Q: What surface does this antibody Fv cover, and how should I read its sequences?

The target is a bacterial carrier domain-containing protein: MLDNHPQILSVVQEVIHQSSGVSLDRITPESTLFDDLAIDSIDMVDILFNLERKYAIELKIGEIEQYSKAEMGNEPFEIDQVITEKGLEVLRRIIPEIDATKLVQGITIHDIIRLITVRSLANMVAVQIDKKNS

The starting binder is: VH: QVQLQESGPGLVKPSETLSLTCAVSGYSISSLFYLGWIRQPPGKGLEWIGSINKSGNTYYNPSLKSRVTISVDTSKNQFSLKLSSVTAADTAVYYCAGEDDPSVVPGNWGQGTLVTVSS VL: QSVLTQPPSVSAAPGQKVTISCSGSSSKIGRRLVSWYQQLPGTAPKLLIYDLFGRTSGIPDRFSGSKSGTSATLGITGLQTGDEADYYCGTVDSSKVLVFGGGTKLEIK

A model of the two together, with the target as the first chain:
Amino acid sequence: MLDNHPQILSVVQEVIHQSSGVSLDRITPESTLFDDLAIDSIDMVDILFNLERKYAIELKIGEIEQYSKAEMGNEPFEIDQVITEKGLEVLRRIIPEIDATKLVQGITIHDIIRLITVRSLANMVAVQIDKKNS
Amino acid sequence: QVQLQESGPGLVKPSETLSLTCAVSGYSISSLFYLGWIRQPPGKGLEWIGSINKSGNTYYNPSLKSRVTISVDTSKNQFSLKLSSVTAADTAVYYCAGEDDPSVVPGNWGQGTLVTVSS
Amino acid sequence: QSVLTQPPSVSAAPGQKVTISCSGSSSKIGRRLVSWYQQLPGTAPKLLIYDLFGRTSGIPDRFSGSKSGTSATLGITGLQTGDEADYYCGTVDSSKVLVFGGGTKLEIK
Repeated sequence: MLDNHPQILSVVQEVIHQSSGVSLDRITPESTLFDDLAIDSIDMVDILFNLERKYAIELKIGEIEQYSKAEMGNEPFEIDQVITEKGLEVLRRIIPEIDATKLVQGITIHDIIRLITVRSLANMVAVQIDKKNS
Repeated sequence: QVQLQESGPGLVKPSETLSLTCAVSGYSISSLFYLGWIRQPPGKGLEWIGSINKSGNTYYNPSLKSRVTISVDTSKNQFSLKLSSVTAADTAVYYCAGEDDPSVVPGNWGQGTLVTVSS
Repeated sequence: QSVLTQPPSVSAAPGQKVTISCSGSSSKIGRRLVSWYQQLPGTAPKLLIYDLFGRTSGIPDRFSGSKSGTSATLGITGLQTGDEADYYCGTVDSSKVLVFGGGTKLEIK
């Protein structure tokens, strides 16, 4: 978890700065990557690649739907791209890095990616480092 | 959903400037992560022309960049393409596209407009 | 010349599956944002697959995409006659330039 990795947050902030050109003083832990920092999906791919290489980990953000479906049994995760109530319960459990109060009825999988903050990304890195070392 | 419609002359003379406008509806153009132009010569594949992002930065196909300008008019909720010094090789269906997700690819496409370059 | 190579055509019967490849001359396709487009006859292209975000709204889950360091693949299962179209891959790298593949015609026989 992030508490066991005190340097990760600052490393993530620096990688975001280098990949996107956003000034460090704007990259706060609470900043959302896409909406607050205006990072686009190309910058995100580069950020993820650099973090994965630095820590020898995999950040499978593009696989949230697949990972969530594995927890659904026979129930649908989404209907017409809108996440079901059961799907939201699964997301709150398996991706605690995202603020659970933002996982409201009516959101899509694309909306979830827009909720990723600098702190959320740092937490995801910490979780994957912990999984690799166990 | 973002809706887009191209407009402009269907015929342009060689050496002149091809000028197209894309009207955006359903969203404020300033909220879109991607605004772009793509073309397709008759019977051929897709060729990306260029794009402008939410921050106002422009990006152009290197083979066209000396001749291309993309600009946005937020007051009209429109963006435009100018392609200078056209030849018959610029004859194509021209598409505008936009995207409200931070994917920054051409997600929602207009219907396309054929532009013929002929004397 | 195009840096993205797709087979010119593929064919399969209804109900079958098909894969369409997209390969570059560079080993860096895995670092690029890869997207897939369907162009039905006489229509504008339609985005099928975003990298990072998955399928576009309204696209059935029988369409899927994957990529590696050198190639990307569009998979289509349960083929229907309405899937007959041209399919394009597109890539974007850190320069923000989009390059399309040459396109693949899918024939349903």

A: It covers a largely helical face where acidic, basic and hydrophobic side chains mingle. All structures and binding effects here are computed, not measured. H: and L: mark the binder's heavy and light chains, target residues have no prefix, and numbering is sequential along each chain.

The heavy chain's third binding loop, CDR-H3, meets F34, S41, H110 and R114, while the light chain spans I42, V45 and nearby acids. Each round mutates the best design so far, called the parent.

Q: How do H:P102A and L:L33E change binding?

A: They erode predicted binding. In CDR-H3, alanine keeps proline's contact with F34 but loses R114. In CDR-L1, glutamate gives up leucine's packing against S41 and I42, and the binder shifts. Lost nonpolar contact at either site could be responsible.

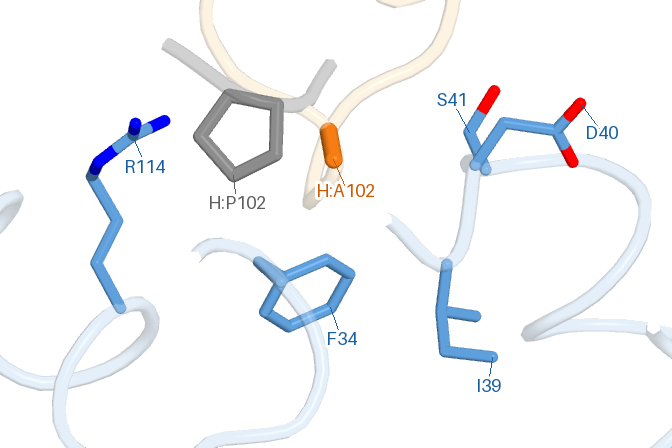
H:P102A near F34, S41 and R114, with the old side chain gray, the new one orange and target residues blue. The close-ups each come from a single predicted structure, whose polar contacts are dashed; only those that persist from model to model count as bonds in the text.

Q: Do H:F33Y and L:R55W tighten or loosen the modelled complex?

A: Neither, so the parent stays. H:F33 in CDR-H1 rests on R114, whereas tyrosine only grazes F34. Tryptophan in CDR-L2 removes a salt bridge to E65 but also a positive charge near K69, changes that may offset each other.

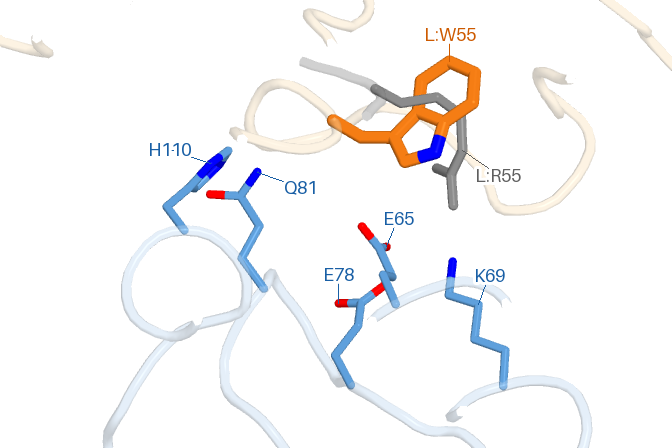
L:R55W beside E65, K69 and H110.

Q: How do H:P102E and L:F53G change affinity?

A: They are predicted to lower it. The mutations put a charge where proline meets F34 and remove a ring lying against H110 and I113. No reliable binding arrangement emerges, so the new contacts are unknown.

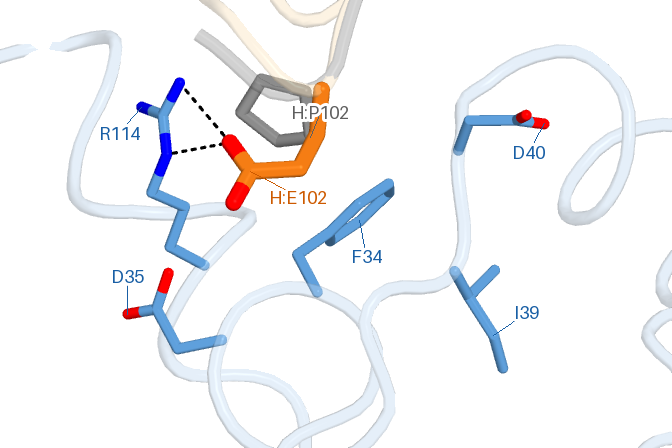
H:P102E near F34, D40 and R114.

Q: What do H:F33G and L:F53Y do to binding?

A: They weaken it in the prediction. Glycine deletes the ring resting on R114, and tyrosine adds a hydroxyl to the ring by H110 and I113. The binder's placement is too uncertain to explain the loss.

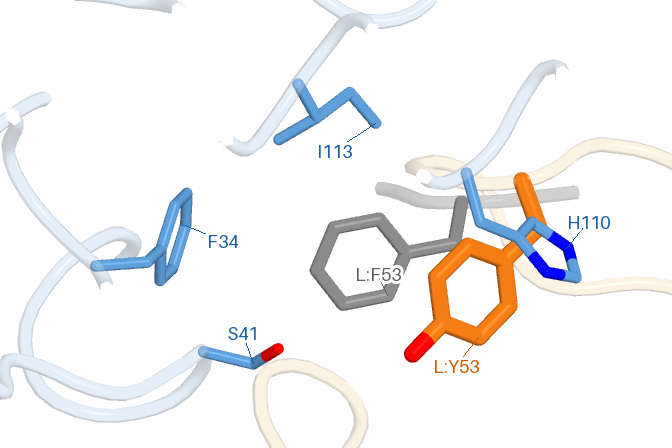
L:F53Y beside H110 and I113.

Q: Is the modelled complex tighter or looser with H:S103R and L:R31S?

A: It is about the same, and neither is kept. Arginine at H:103 only brushes the target, as serine does. Serine at L:31 loses the D46 salt bridge and F49 packing, and the binder shifts, so those contacts seem dispensable in this pairing.

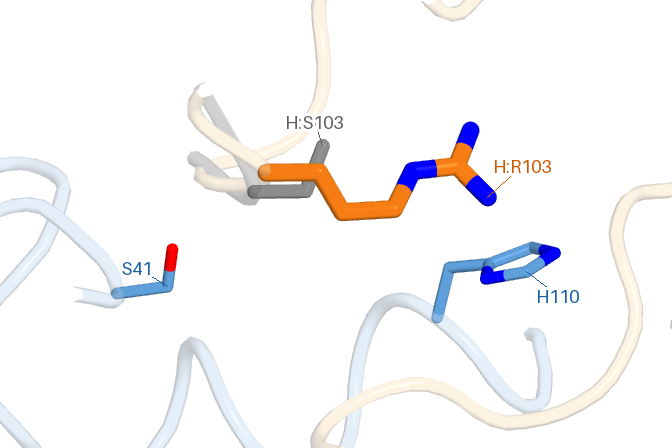
H:S103R near S41 and H110.

Q: What happens to affinity with H:P102T and L:L33W?

A: It is expected to fall. Threonine lacks proline's backbone constraint, and tryptophan could crowd S41 and I42 where leucine fits. Without a dependable structure, both ideas remain guesses.

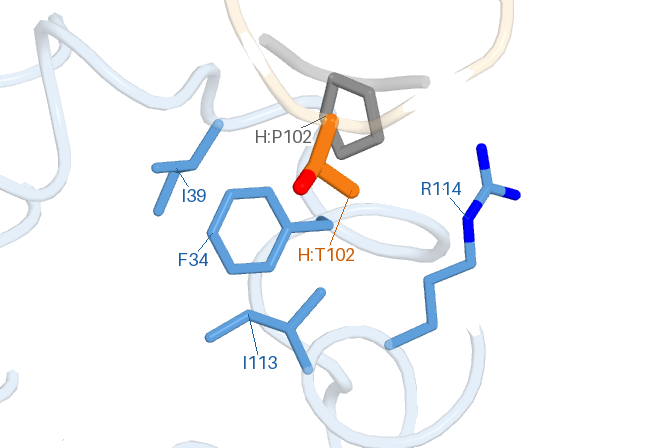
H:P102T near F34, I113 and R114.

Q: Briefly, how do H:P102F and L:D93M affect binding?

A: They erode predicted binding. Phenylalanine retains contact with F34 and R114 and adds I113, while methionine in CDR-L3 skims I42 just as aspartate does. These contacts do not explain the decline.

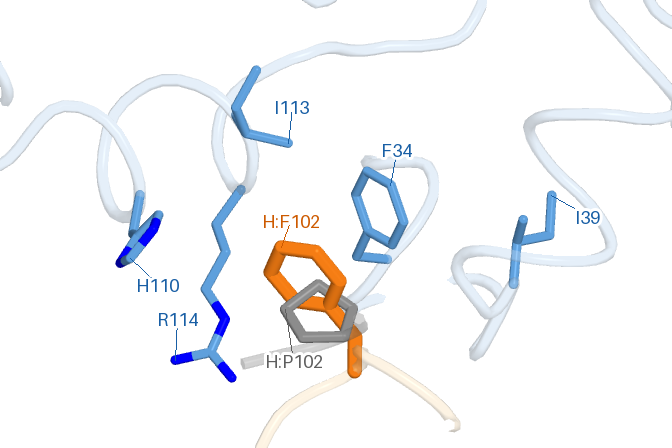
H:P102F among F34, I113 and R114.

Q: Do H:F33S and H:D101G tighten or loosen the complex?

A: Neither, in the model, so the parent stands. Serine loses the packing on R114, and glycine loses aspartate's hydrogen bond to H110. The contacts leave it unclear why this costs so little.

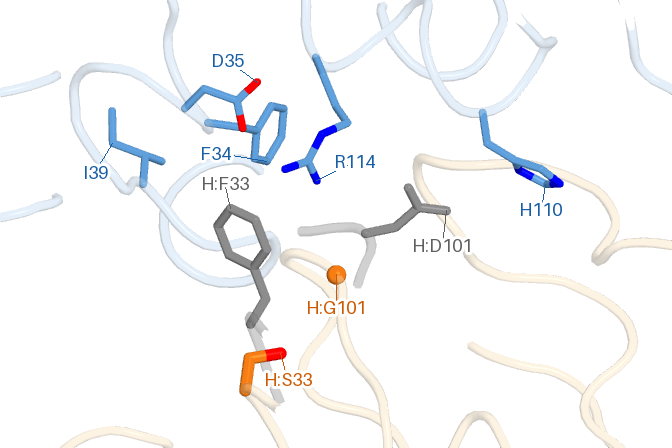
H:D101G and H:F33S near H110 and R114.

Q: How do L:Y50F and L:K96I change affinity?

A: Predicted affinity hardly moves, and neither is adopted. The framework ring at L:50 trades H110 for S41. Isoleucine in CDR-L3 keeps lysine's contact with I42 but forfeits salt bridges to D40 and D43. Exposed charge pairs compete with water, which may limit their worth.

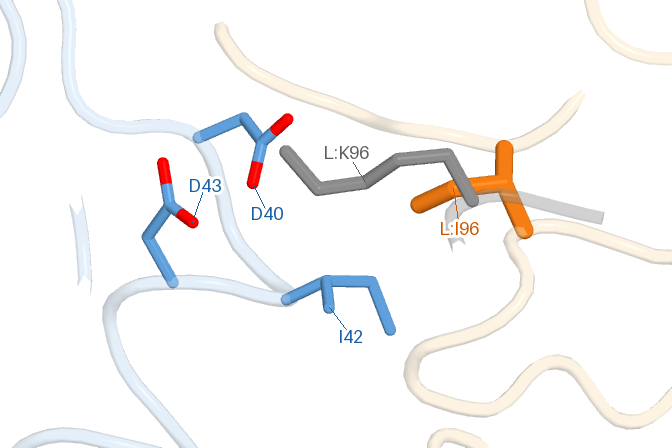
L:K96I beside D40, I42 and D43.

Q: How does binding respond to L:G30R and L:S94I?

A: It gets a large predicted boost, and both enter the parent. Where glycine has no lasting contact, arginine in CDR-L1 lies against F49 and forms a salt bridge with E52. Isoleucine in CDR-L3 packs against D46, whereas serine merely grazes I42. The wider footprint plausibly helps, though neither mutation can be credited alone.

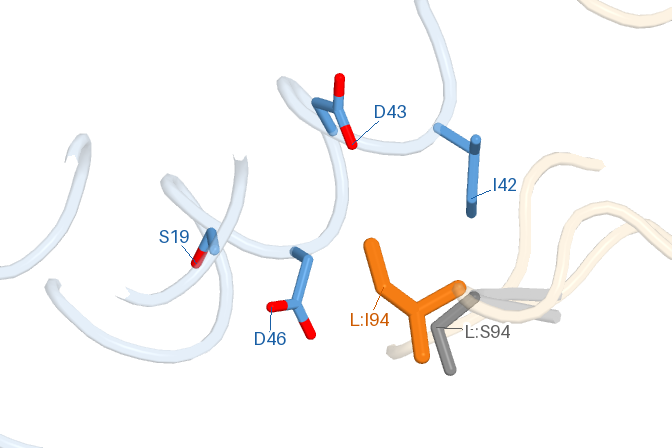
L:S94I near I42, D43 and D46.

Q: In the model, do L:R55Y and L:D93W tighten or loosen the complex?

A: They loosen it. In this parent, L:R55 pairs with E65 and E78. Tyrosine instead settles against I109, H110 and I113, while tryptophan scarcely reaches V45. The binder shifts and L:R30 leaves F49 and E52, so the new packing apparently fails to repay the losses.

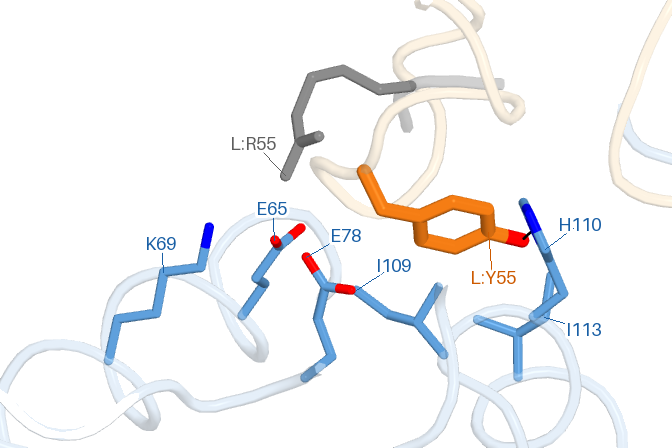
L:R55Y among E65, E78, I109 and H110.

Q: What do H:P102V and L:R31V do to affinity?

A: They sharply lower predicted affinity. Valine at H:102 still meets F34 but loses R114 and the backbone hydrogen bond to S41. Valine at L:31 lets go of D46 and F49. The binder moves, also breaking the E52 salt bridge, so the damage seems widely spread.

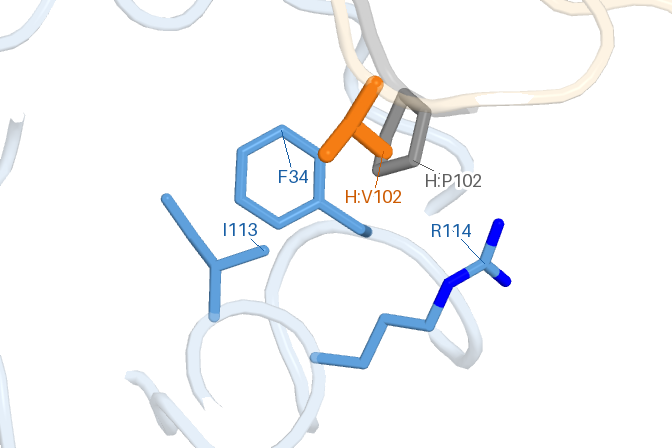
H:P102V near F34, I113 and R114, with the old binder laid onto the new pose.

Q: How do L:L52T and L:K96L change binding?

A: They severely erode predicted binding, leaving no trustworthy pose. L:L52 in CDR-L2 nestles against S41, M44, V45 and I113, a mostly nonpolar patch that smaller, polar threonine may fill poorly. Losing the L:96 charge is tolerated in the earlier isoleucine pairing, which casts suspicion on L:L52T without isolating it.

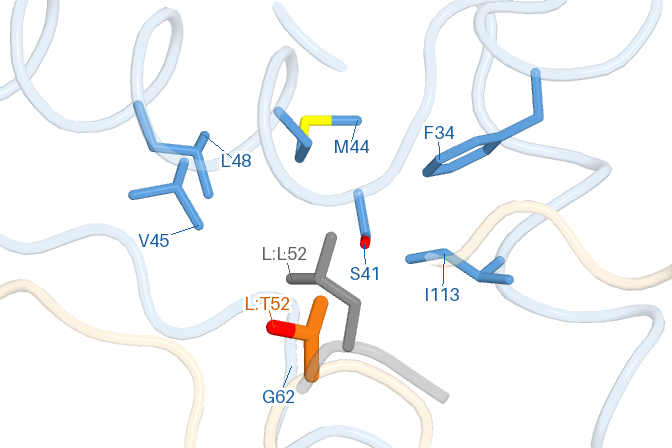
L:L52T among S41, M44, V45 and I113.

Q: Is the complex tighter or looser with H:D100G and L:R32N?

A: The modelled complex is about as tight as before, so the parent remains. Old and new residues alike sit at the margins, H:100 by R114 and L:32 by I42 and V45, probably with little to lose.

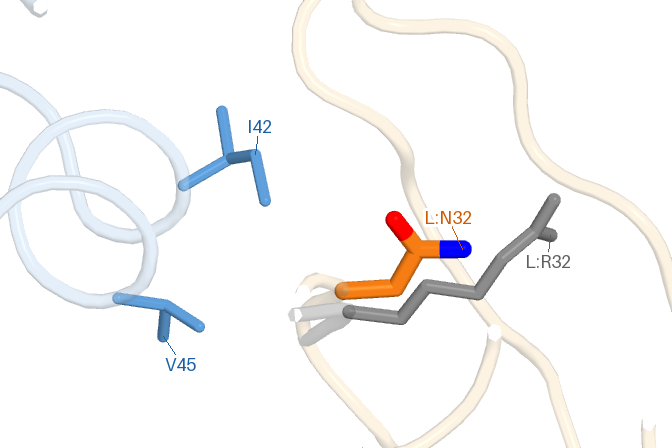
L:R32N near I42 and V45.

Q: How do L:T56A and L:K96R change affinity?

A: They are predicted to raise it, and both carry forward. Arginine preserves the salt bridges to D40 and D43 and adds packing on I42, which may suit this mixed acidic and nonpolar patch. Alanine in CDR-L2 loses a backbone hydrogen bond to Q81 here, and its own effect is unresolved.

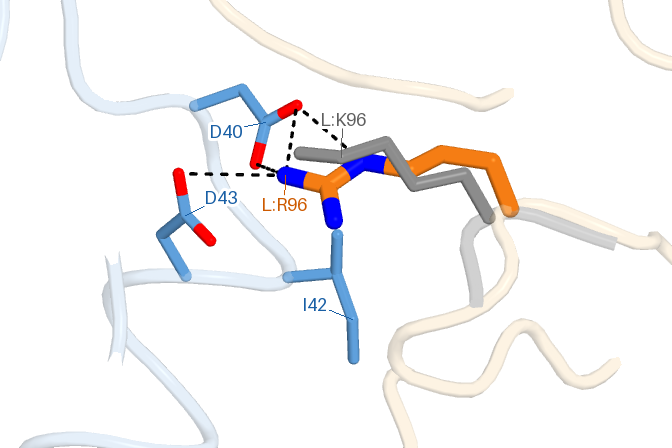
L:K96R beside D40, I42 and D43.

Q: What is the effect of H:F33L and L:L33R on binding?

A: Predicted binding drops steeply. H:33 loses only a faint contact with R114, but L:33 abandons S41 and I42, its arginine just skimming G62. A long, charged side chain probably suits that site poorly.

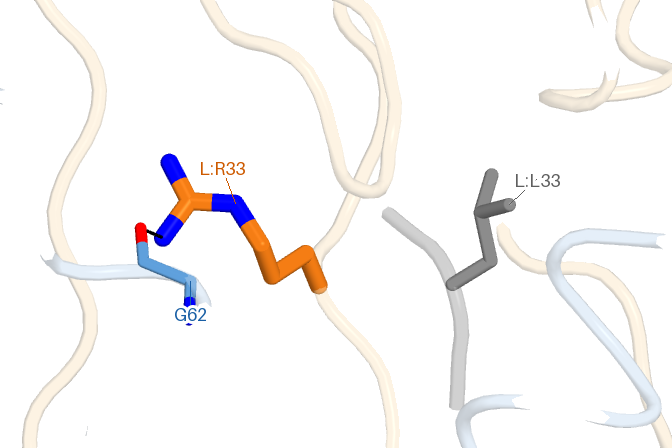
L:L33R near G62, with the old binder laid onto the new pose.

Q: Do H:D100E and H:S103D tighten or loosen the modelled complex?

A: They tighten it, and both join the parent. Aspartate at H:103 packs against and hydrogen-bonds to S41, which serine hardly reaches. Glutamate at H:100 stays at the fringe of R114. The S41 bond is a plausible cause, but the mutations are not separated.

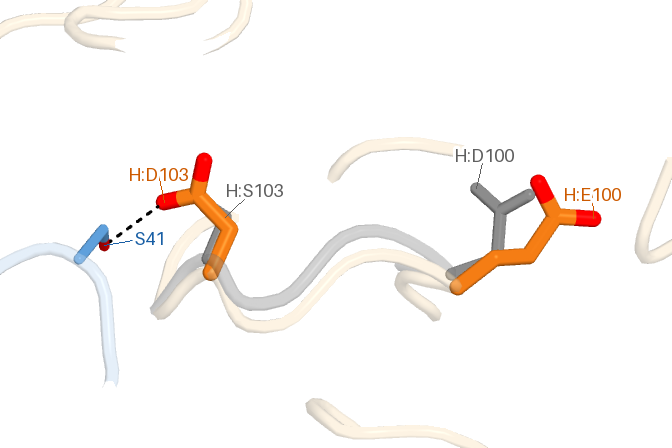
H:S103D and H:D100E, shown with S41.

Q: Which design comes out best overall?

A: This latest parent, predicted to bind far better than the start. It carries L:G30R, L:S94I, L:T56A, L:K96R, H:D100E and H:S103D.

Its sequence is: VH: QVQLQESGPGLVKPSETLSLTCAVSGYSISSLFYLGWIRQPPGKGLEWIGSINKSGNTYYNPSLKSRVTISVDTSKNQFSLKLSSVTAADTAVYYCAGEEDPDVVPGNWGQGTLVTVSS VL: QSVLTQPPSVSAAPGQKVTISCSGSSSKIRRRLVSWYQQLPGTAPKLLIYDLFGRASGIPDRFSGSKSGTSATLGITGLQTGDEADYYCGTVDISRVLVFGGGTKLEIK

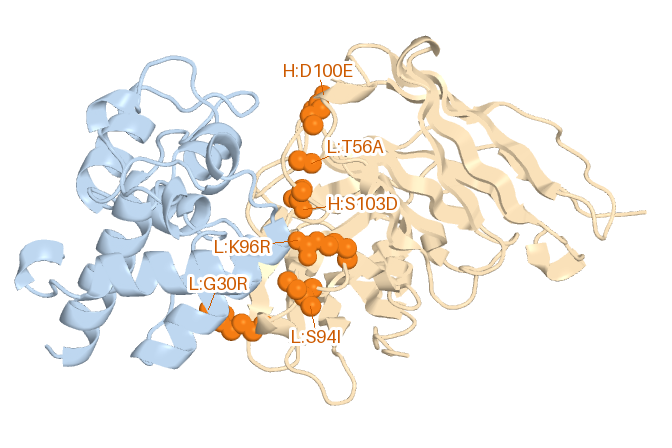
The final complex, with the target pale blue, the binder pale orange and side chains that differ from the start as orange spheres.

Q: What does this target want from a binder?

A: The predictions favor a nonpolar center: H:P102 against F34 and R114 with its backbone bonded to S41, L:L33 on S41 and I42, L:L52 on M44 and V45, and L:F53 on H110 and I113. Every round altering one of these fares worse, though always with two mutations at once.

Around that center, they favor arginines facing acids: L:R30 at E52, L:R55 at E65 and E78, and L:R96 at D40 and D43. Gains also accompany isoleucine at L:94 against D46 and a hydrogen-bonding aspartate at H:103 beside S41.

They argue against replacing H:P102, putting charge or extra bulk at L:33, or trimming the hydrophobic side chains at L:52 and L:53. The predicted gains come with leaving the center intact and adding contacts around it.